# A nanobody against an immunity protein 40 domain

The nanobody covered a patch of strands, loops and helix on its target, an immunity protein 40 domain-containing protein from Gammaproteobacteria. That surface mixed acidic side chains with hydrophobic ones. Every structure and outcome here reflects how a prediction model saw the interface, and none came from an experiment.

Target sequence: MTEADLISLFNDKGVFCGSEFIVNRAYCGDFLQASKSAGFAVIGIEGFYLLKDGSLKPNLDEIADFSDIEDVNNFGEYIEACFKAANRFVVNMNSNGESDGYCFTLTDLES

Starting nanobody: QVQLQESGGGLVQAGGSLRLSCAASGRTSVIALMGWFRQAPGKEREFVAAVSRRLPRTYYADSVKGRFTISRDNAKNTVFLQMNSLKPEDTAVYYCAGLDDRNYENFKDRWVYWGKGTQVTVSS

Predicted starting complex, target first:
Amino acid sequence: MTEADLISLFNDKGVFCGSEFIVNRAYCGDFLQASKSAGFAVIGIEGFYLLKDGSLKPNLDEIADFSDIEDVNNFGEYIEACFKAANRFVVNMNSNGESDGYCFTLTDLES
Amino acid sequence: QVQLQESGGGLVQAGGSLRLSCAASGRTSVIALMGWFRQAPGKEREFVAAVSRRLPRTYYADSVKGRFTISRDNAKNTVFLQMNSLKPEDTAVYYCAGLDDRNYENFKDRWVYWGKGTQVTVSS
Repeated sequence: MTEADLISLFNDKGVFCGSEFIVNRAYCGDFLQASKSAGFAVIGIEGFYLLKDGSLKPNLDEIADFSDIEDVNNFGEYIEACFKAANRFVVNMNSNGESDGYCFTLTDLES
Repeated sequence: QVQLQESGGGLVQAGGSLRLSCAASGRTSVIALMGWFRQAPGKEREFVAAVSRRLPRTYYADSVKGRFTISRDNAKNTVFLQMNSLKPEDTAVYYCAGLDDRNYENFKDRWVYWGKGTQVTVSS
């Protein structure tokens, strides 16, 4: 499954801004699970405000970078470690986040 | 500790260019983003531009898009701001700043590393 195939499962649950797909905040937990199931490590999450004119503005307070996670023996363990960190972000976002949607940065073995 | 040191500020005529540098030292692994804020006299500090330390992401304020370019040299832990087509409105103290990589579970006050600032003055 490609990243494009994964995103197509969420077509009605987010919006594109250029080439970037922004997942509506309500579906970020589902997207995170689908990403892991598809064999991707989630290495970054970035929040966005949806403005009244339809444009997107980055929320510089809601940015996370998990790419430097260590103490893993293989890519499968890397996926799990990134997922745990990303899941903590998403749980906190549900309670305290102000962004309307989030961009997920993914990587796999072929990247 | 993290230290951020700006350089490259100065006086330039409108339409001119300047290049700012910010070198980070100390425990730089705690920084997710490095970038620039600016503050003119009597105004609130405002975001200018930032770049992710590890991810391929750059961020710009609308007022500087197309005129300013942020870049990085990770080997030197240095970020650069190329400022072209400068306007008198760009006159401010420019601060290098860093976003804390470890505090993403608190979505407040995450820009915690700050340089001392460098003055940019654009004359008409």

Numbering runs sequentially along each chain, not by an antibody scheme. A script chose the mutations, all in the binder, and each step was built on and compared with the baseline, the best design up to that point.

## The CDR3 stem and nearby CDR1 and CDR2 positions

The first step was R110T in CDR3, where the arginine had hydrogen-bonded to the backbone of the target's D61 and I63. The mutation was predicted to diminish binding and was dropped. Threonine only grazed the target's L60 and D61, probably because it was too short to reach the backbone carbonyls that arginine had used.

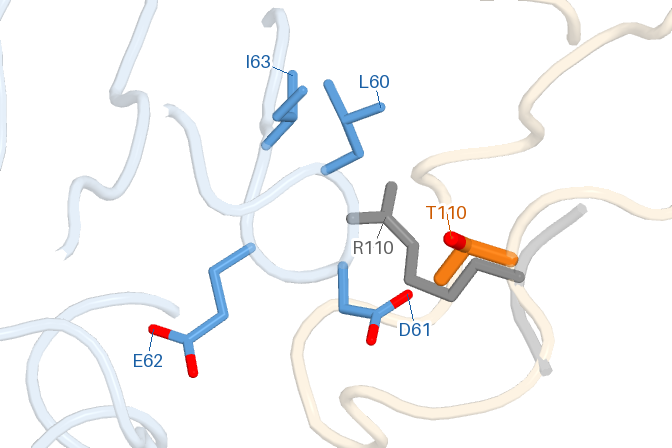
R110T beside target L60, D61, E62 and I63, with the old side chain in gray, the new one in orange and target residues in blue. Throughout, dashed lines are the polar contacts of just the one model drawn; the text follows the consensus of the predictions, so the two can differ.

Next came S29A in CDR1, at a serine that just brushed the target's D68. Predicted binding was about the same, so the baseline stayed. Alanine made the same faint contact, suggesting that the hydroxyl had contributed little.

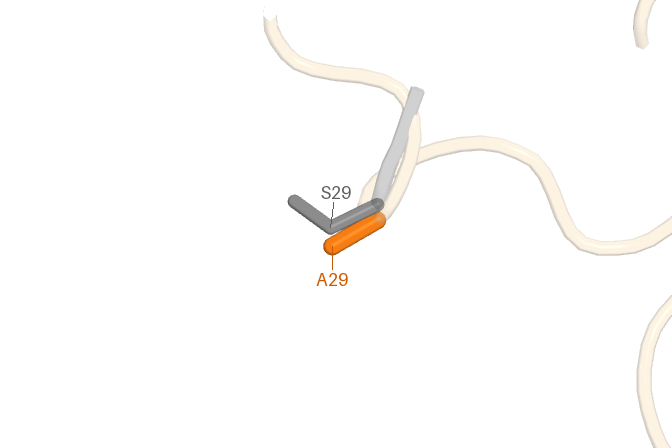
S29A, with no target residue close enough to be drawn.

R110W again replaced the arginine bonded to the backbone of target D61 and I63. This design was expected to be a much weaker binder and was discarded. The model could not place it reliably, so its contacts were unknown. Tryptophan is large, but its rigid, neutral ring was presumably a poor substitute for a flexible, charged hydrogen-bond donor.

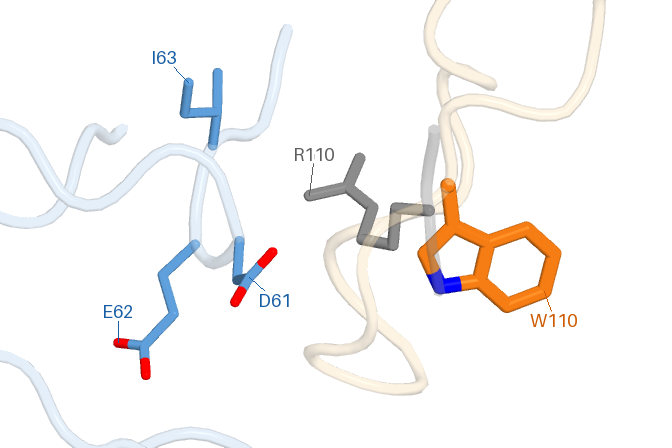
R110W with target D61, E62 and I63.

W111I changed the neighboring CDR3 residue, which lightly touched the target's L60 and D61. It was computed to be roughly neutral and was not adopted. Isoleucine made no consistent contact. Elsewhere, binder L55 gained contact with target G44 and T105, binder P56 also met T105, and binder D101 no longer sat near the like-charged target D68. These shifts brought no clear net gain.

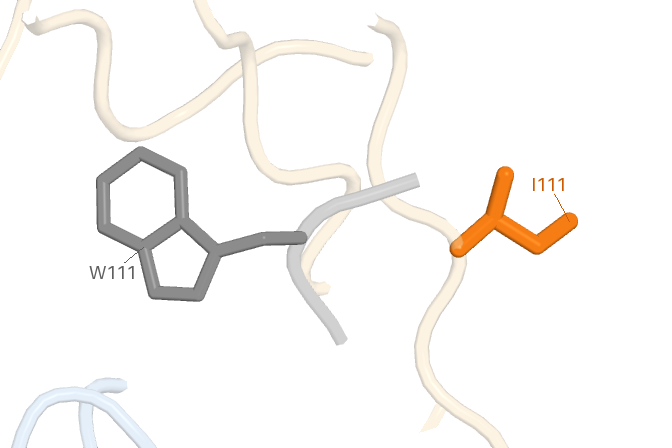
W111I, with the old binder laid onto the new pose and no target residue near enough to draw.

In CDR2, L55Y replaced a leucine that rested against the target's I43 and D65. The variant was predicted to bind worse, and leucine stayed. No trustworthy pose emerged, so crowding by the longer aromatic side chain was only a plausible guess at the cause.

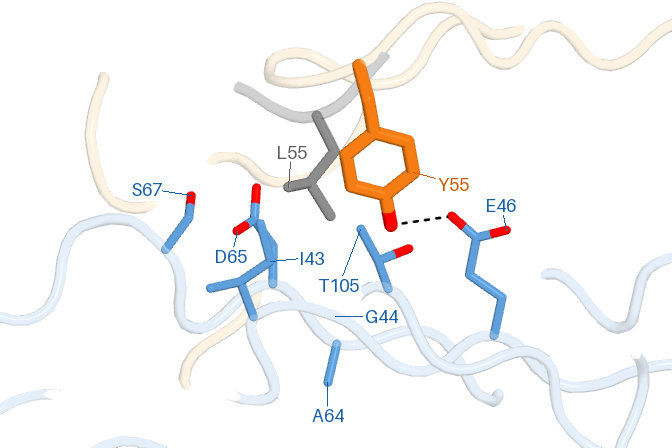
L55Y among target residues including I43, G44, D65, S67 and T105.

W111F put a smaller ring in place of the tryptophan that skimmed target L60 and D61. The complex was predicted to be about as stable as before, and the baseline was unchanged. Phenylalanine settled against target L60, and binder R110 against target D61. Extra contact at this edge apparently counted for little.

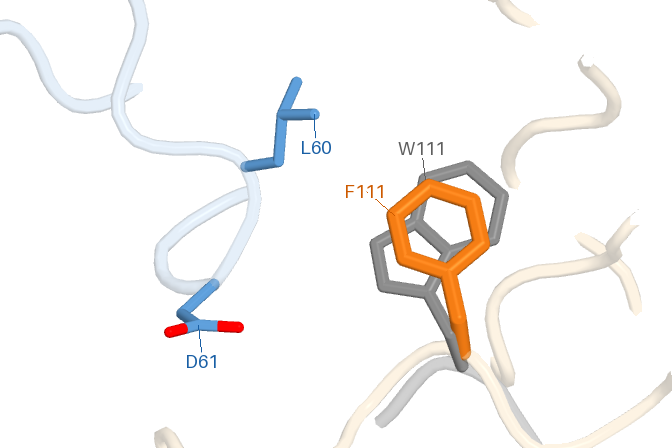
W111F next to target L60 and D61.

## CDR2, the CDR3 stem and the acidic surface

R54S removed a CDR2 arginine that formed salt bridges with the target's D65 and D68 and a hydrogen bond with its S67. The mutation was predicted to boost binding and became the baseline. Serine hydrogen-bonded to target D65 and S67, with its backbone also bonding to D65. Meanwhile, binder R53 took over the salt bridges to both aspartates, binder L55 reached target T105, and binder D101 lost its close approach to target D68. A small residue at 54 seemed to let the neighboring arginine serve the acidic patch, so the charge pairing survived.

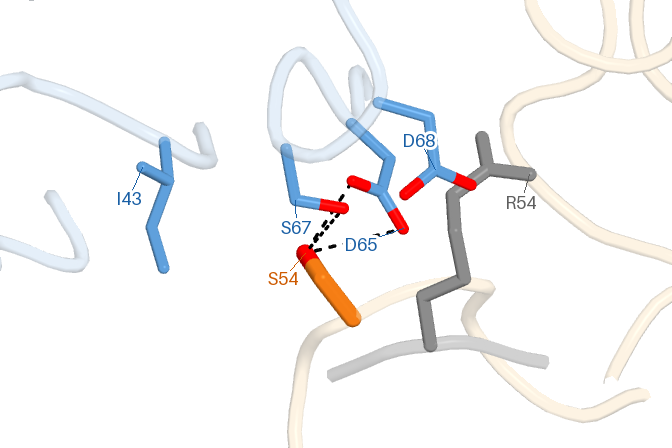
R54S with target I43, D65, S67 and D68.

W111I was then tried on this new baseline, where the tryptophan still only grazed target L60 and D61. This time it was computed to be unfavorable, and it was left out. Isoleucine again had no steady partner, while binder R57 gained contact with target C103 and binder Y104 with target A85. The contacts did not explain the decline, but the same mutation had fared differently in two backgrounds.

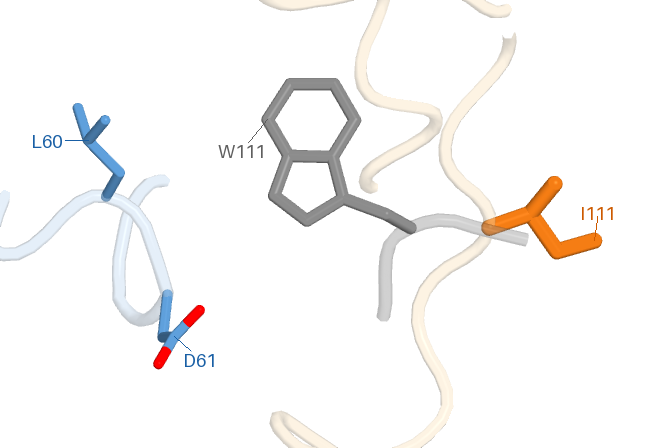
W111I near target L60 and D61.

The next step combined Y59I and R110Y. The CDR2 tyrosine had hydrogen-bonded to target E46 and lain against P58, L60 and I63, while the arginine held the backbone of target D61 and I63. The pair was predicted to destabilize the complex greatly and was rejected. There was no dependable pose to inspect. Both mutations removed hydrogen-bonding groups of the baseline, and although other replacements of R110 had already fared poorly, the blame could not be divided.

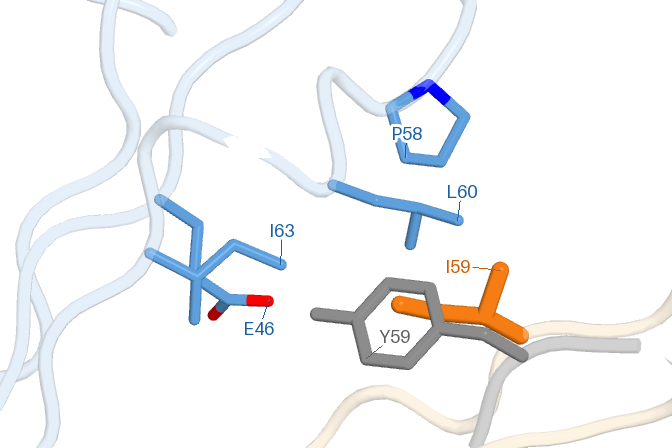
Y59I with target E46, P58, L60 and I63.

R57H and Y59D were made together in CDR2. The arginine had formed salt bridges with target E20 and E46, and the tyrosine had linked target E46 to the hydrophobic P58, L60 and I63. This variant was predicted to bind far worse and was set aside. Histidine lay against target E46 and P58, and aspartate kept only L60, though binder R102 gained a salt bridge to target D68. Trading an aromatic ring for a negative charge near target E46 was a likely problem, but neither mutation was tested alone.

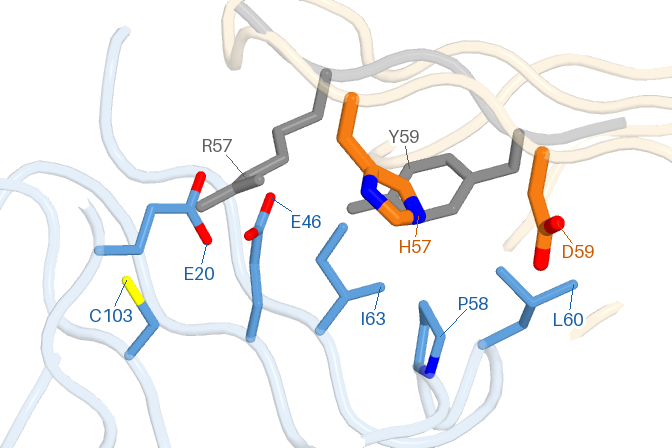
R57H and Y59D with target E20, E46, P58, L60, I63 and C103.

R57Q changed only the arginine that paired with target E20 and E46. The result was expected to be a stronger binder, and it was carried forward. Glutamine stayed against target E46 without either salt bridge, and binder L55 exchanged its contact with target T105 for one with S67. The contacts offered no clear reason for the gain. Exposed salt bridges may have been worth little here, since charged groups pay a price for shedding water.

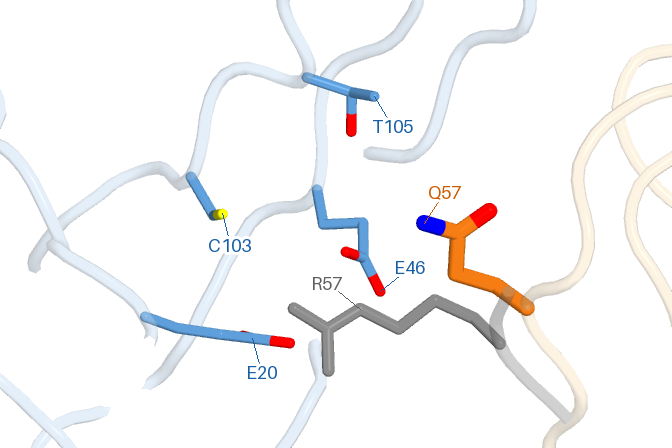
R57Q with target E20, E46, C103 and T105.

## CDR1 and CDR2 around target D65

R53Y and S54L altered adjacent CDR2 residues. The arginine had bonded to the backbone of target D65 and formed a salt bridge with D68, while the serine's backbone bonded to D65. Together they were computed to be highly unfavorable and were not kept. Tyrosine scarcely reached target D65. Leucine retained the backbone bond and pressed against target D65, S67 and D68, and binder L55 lost target S67. The pair probably suffered from offering hydrophobic bulk and no positive charge to an acidic patch.

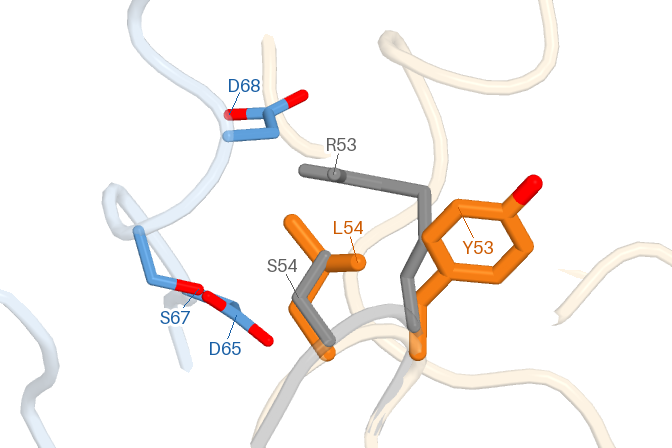
S54L and R53Y with target D65, S67 and D68.

A32L enlarged a CDR1 alanine that lay just within reach of target I63, A64 and D65. It was predicted to diminish binding sharply, so alanine remained. Leucine made firmer contact with those same residues, but binder L33 lost target I63, binder L55 lost target S67, and binder D101 lost its hydrogen bond to the target's D65 backbone. The larger side chain seemed to act as a wedge, gaining contacts at its neighbors' expense.

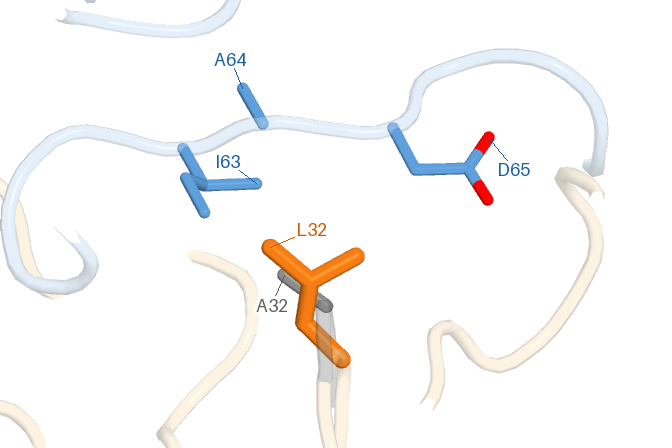
A32L against target I63, A64 and D65.

S54R restored the original arginine in place of the serine whose backbone bonded to target D65. The reversal was predicted to destabilize the complex, and serine was retained. Arginine kept that bond and formed a salt bridge with target D68, but binder R53 lost its bond to the target's D65 backbone and binder L55 left target S67. This supported the idea that a large residue at 54 interfered with R53.

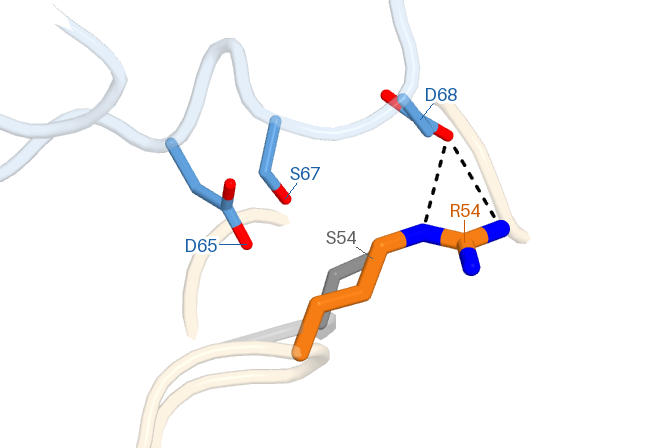
S54R with target D65, S67 and D68.

## The target's strands and the CDR3 loop

Q57Y was paired with R102K in CDR3. The glutamine had rested on target E46, and the arginine had no persistent target contact. The combination was predicted to stabilize the complex and became the baseline. Tyrosine spread across target G44, E46 and I63 and hydrogen-bonded to T105. Lysine formed a salt bridge with target D68 and a backbone hydrogen bond with R88. Binder R53 also gained a bond to target S67, which binder L55 no longer touched. Either the ring's broader coverage or the lysine's charge pairing could have helped, and this step could not separate them.

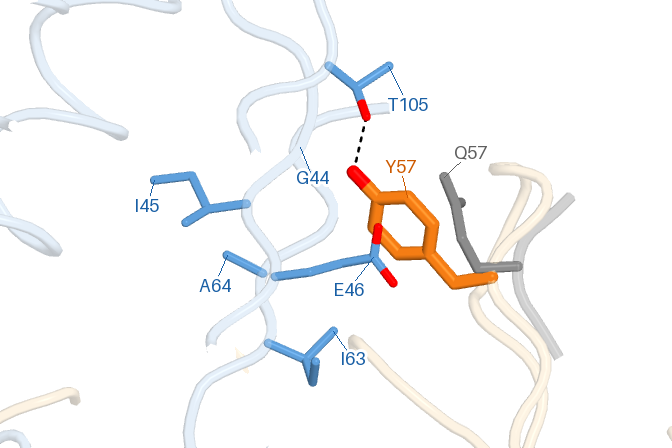
Q57Y with target G44, I45, E46, I63, A64 and T105.

Y57R kept K102 but replaced the tyrosine that covered target G44, E46 and I63 and bonded to T105. This design was expected to be a weaker binder, so the baseline held. Arginine engaged only target E46, through contact and a salt bridge. Binder R53 lost interactions with target D65, S67 and D68, while binder Y104 and F107 gained target A64 and D61, respectively. Arginine had now trailed both glutamine and tyrosine, suggesting that fit mattered more than charge at 57.

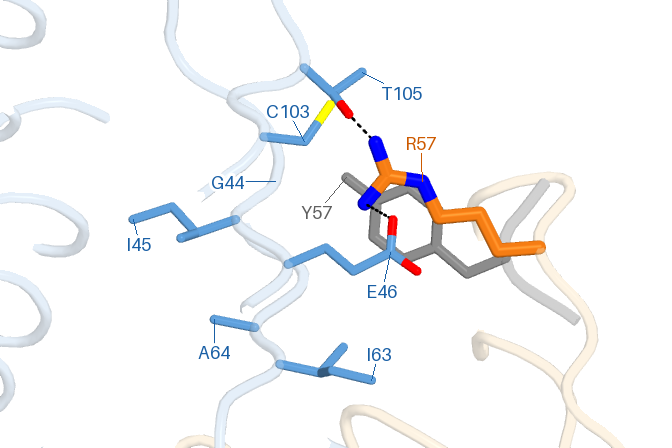
Y57R with target residues including G44, E46, I63 and T105.

Y57G and Y59H replaced both CDR2 tyrosines, which together covered target G44, E46, P58, L60 and I63 and hydrogen-bonded to T105 and E46. The double mutant was predicted to bind much worse and was discarded. Glycine had no steady contact, and histidine kept only target P58 and L60. Binder L55 lost its backbone bond to target D65, and new contacts from binder L33, S54 and L55 did not compensate. Uncovering the strands was the likely cost, though each mutation's share was unknown.

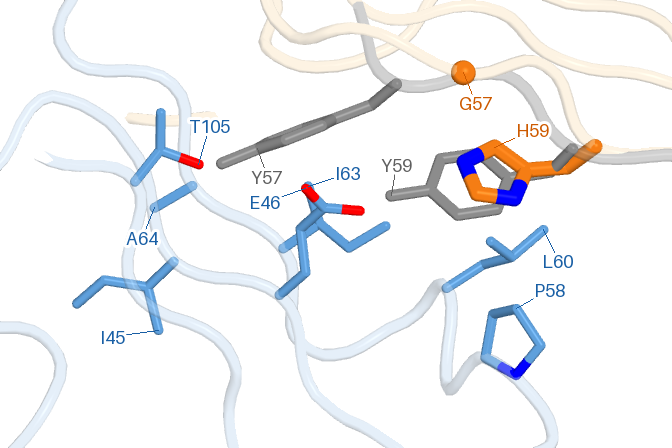
Y59H and Y57G with target residues including E46, P58, L60, I63 and T105.

## What this target wants

The best design carried R54S, R57Y and R102K. It was predicted to bind far better than the starting nanobody, with a confidently modelled interface.

Final nanobody: QVQLQESGGGLVQAGGSLRLSCAASGRTSVIALMGWFRQAPGKEREFVAAVSRSLPYTYYADSVKGRFTISRDNAKNTVFLQMNSLKPEDTAVYYCAGLDDKNYENFKDRWVYWGKGTQVTVSS

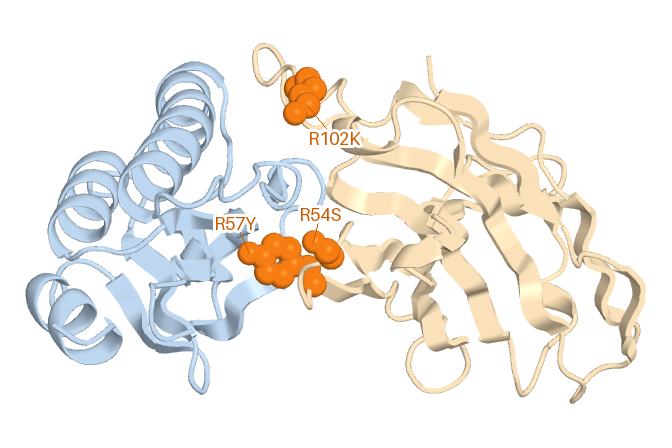
The whole final complex, with the target in pale blue, the binder in pale orange and side chains that differ from the start as orange spheres.

At the target's D65, S67 and D68, the predictions favored a small polar serine at binder position 54 beside a positively charged R53, with K102 also reaching target D68. Over the strands, they favored leucine at binder 55 and tyrosines at 57 and 59, whose rings covered the surface while their hydroxyls bonded to target T105 and E46. Y59 and R53 were only changed in pairs, so their individual importance was less certain. At binder 110, arginine's long reach to the target's D61 and I63 backbone was preferred over threonine or tryptophan.

Binder Y104 and F107 lay against the helix around target F89 and N92, binder L33 and F47 covered target I63 and L60, and binder K108 paired with target E98, but none of these was mutated. Binder positions 29 and 111 offered no gain.

The predictions argued against extra bulk at binder 32, 54 and 55, against removing both CDR2 tyrosines, and against placing arginine at 54 or 57 simply because an acidic residue lay nearby.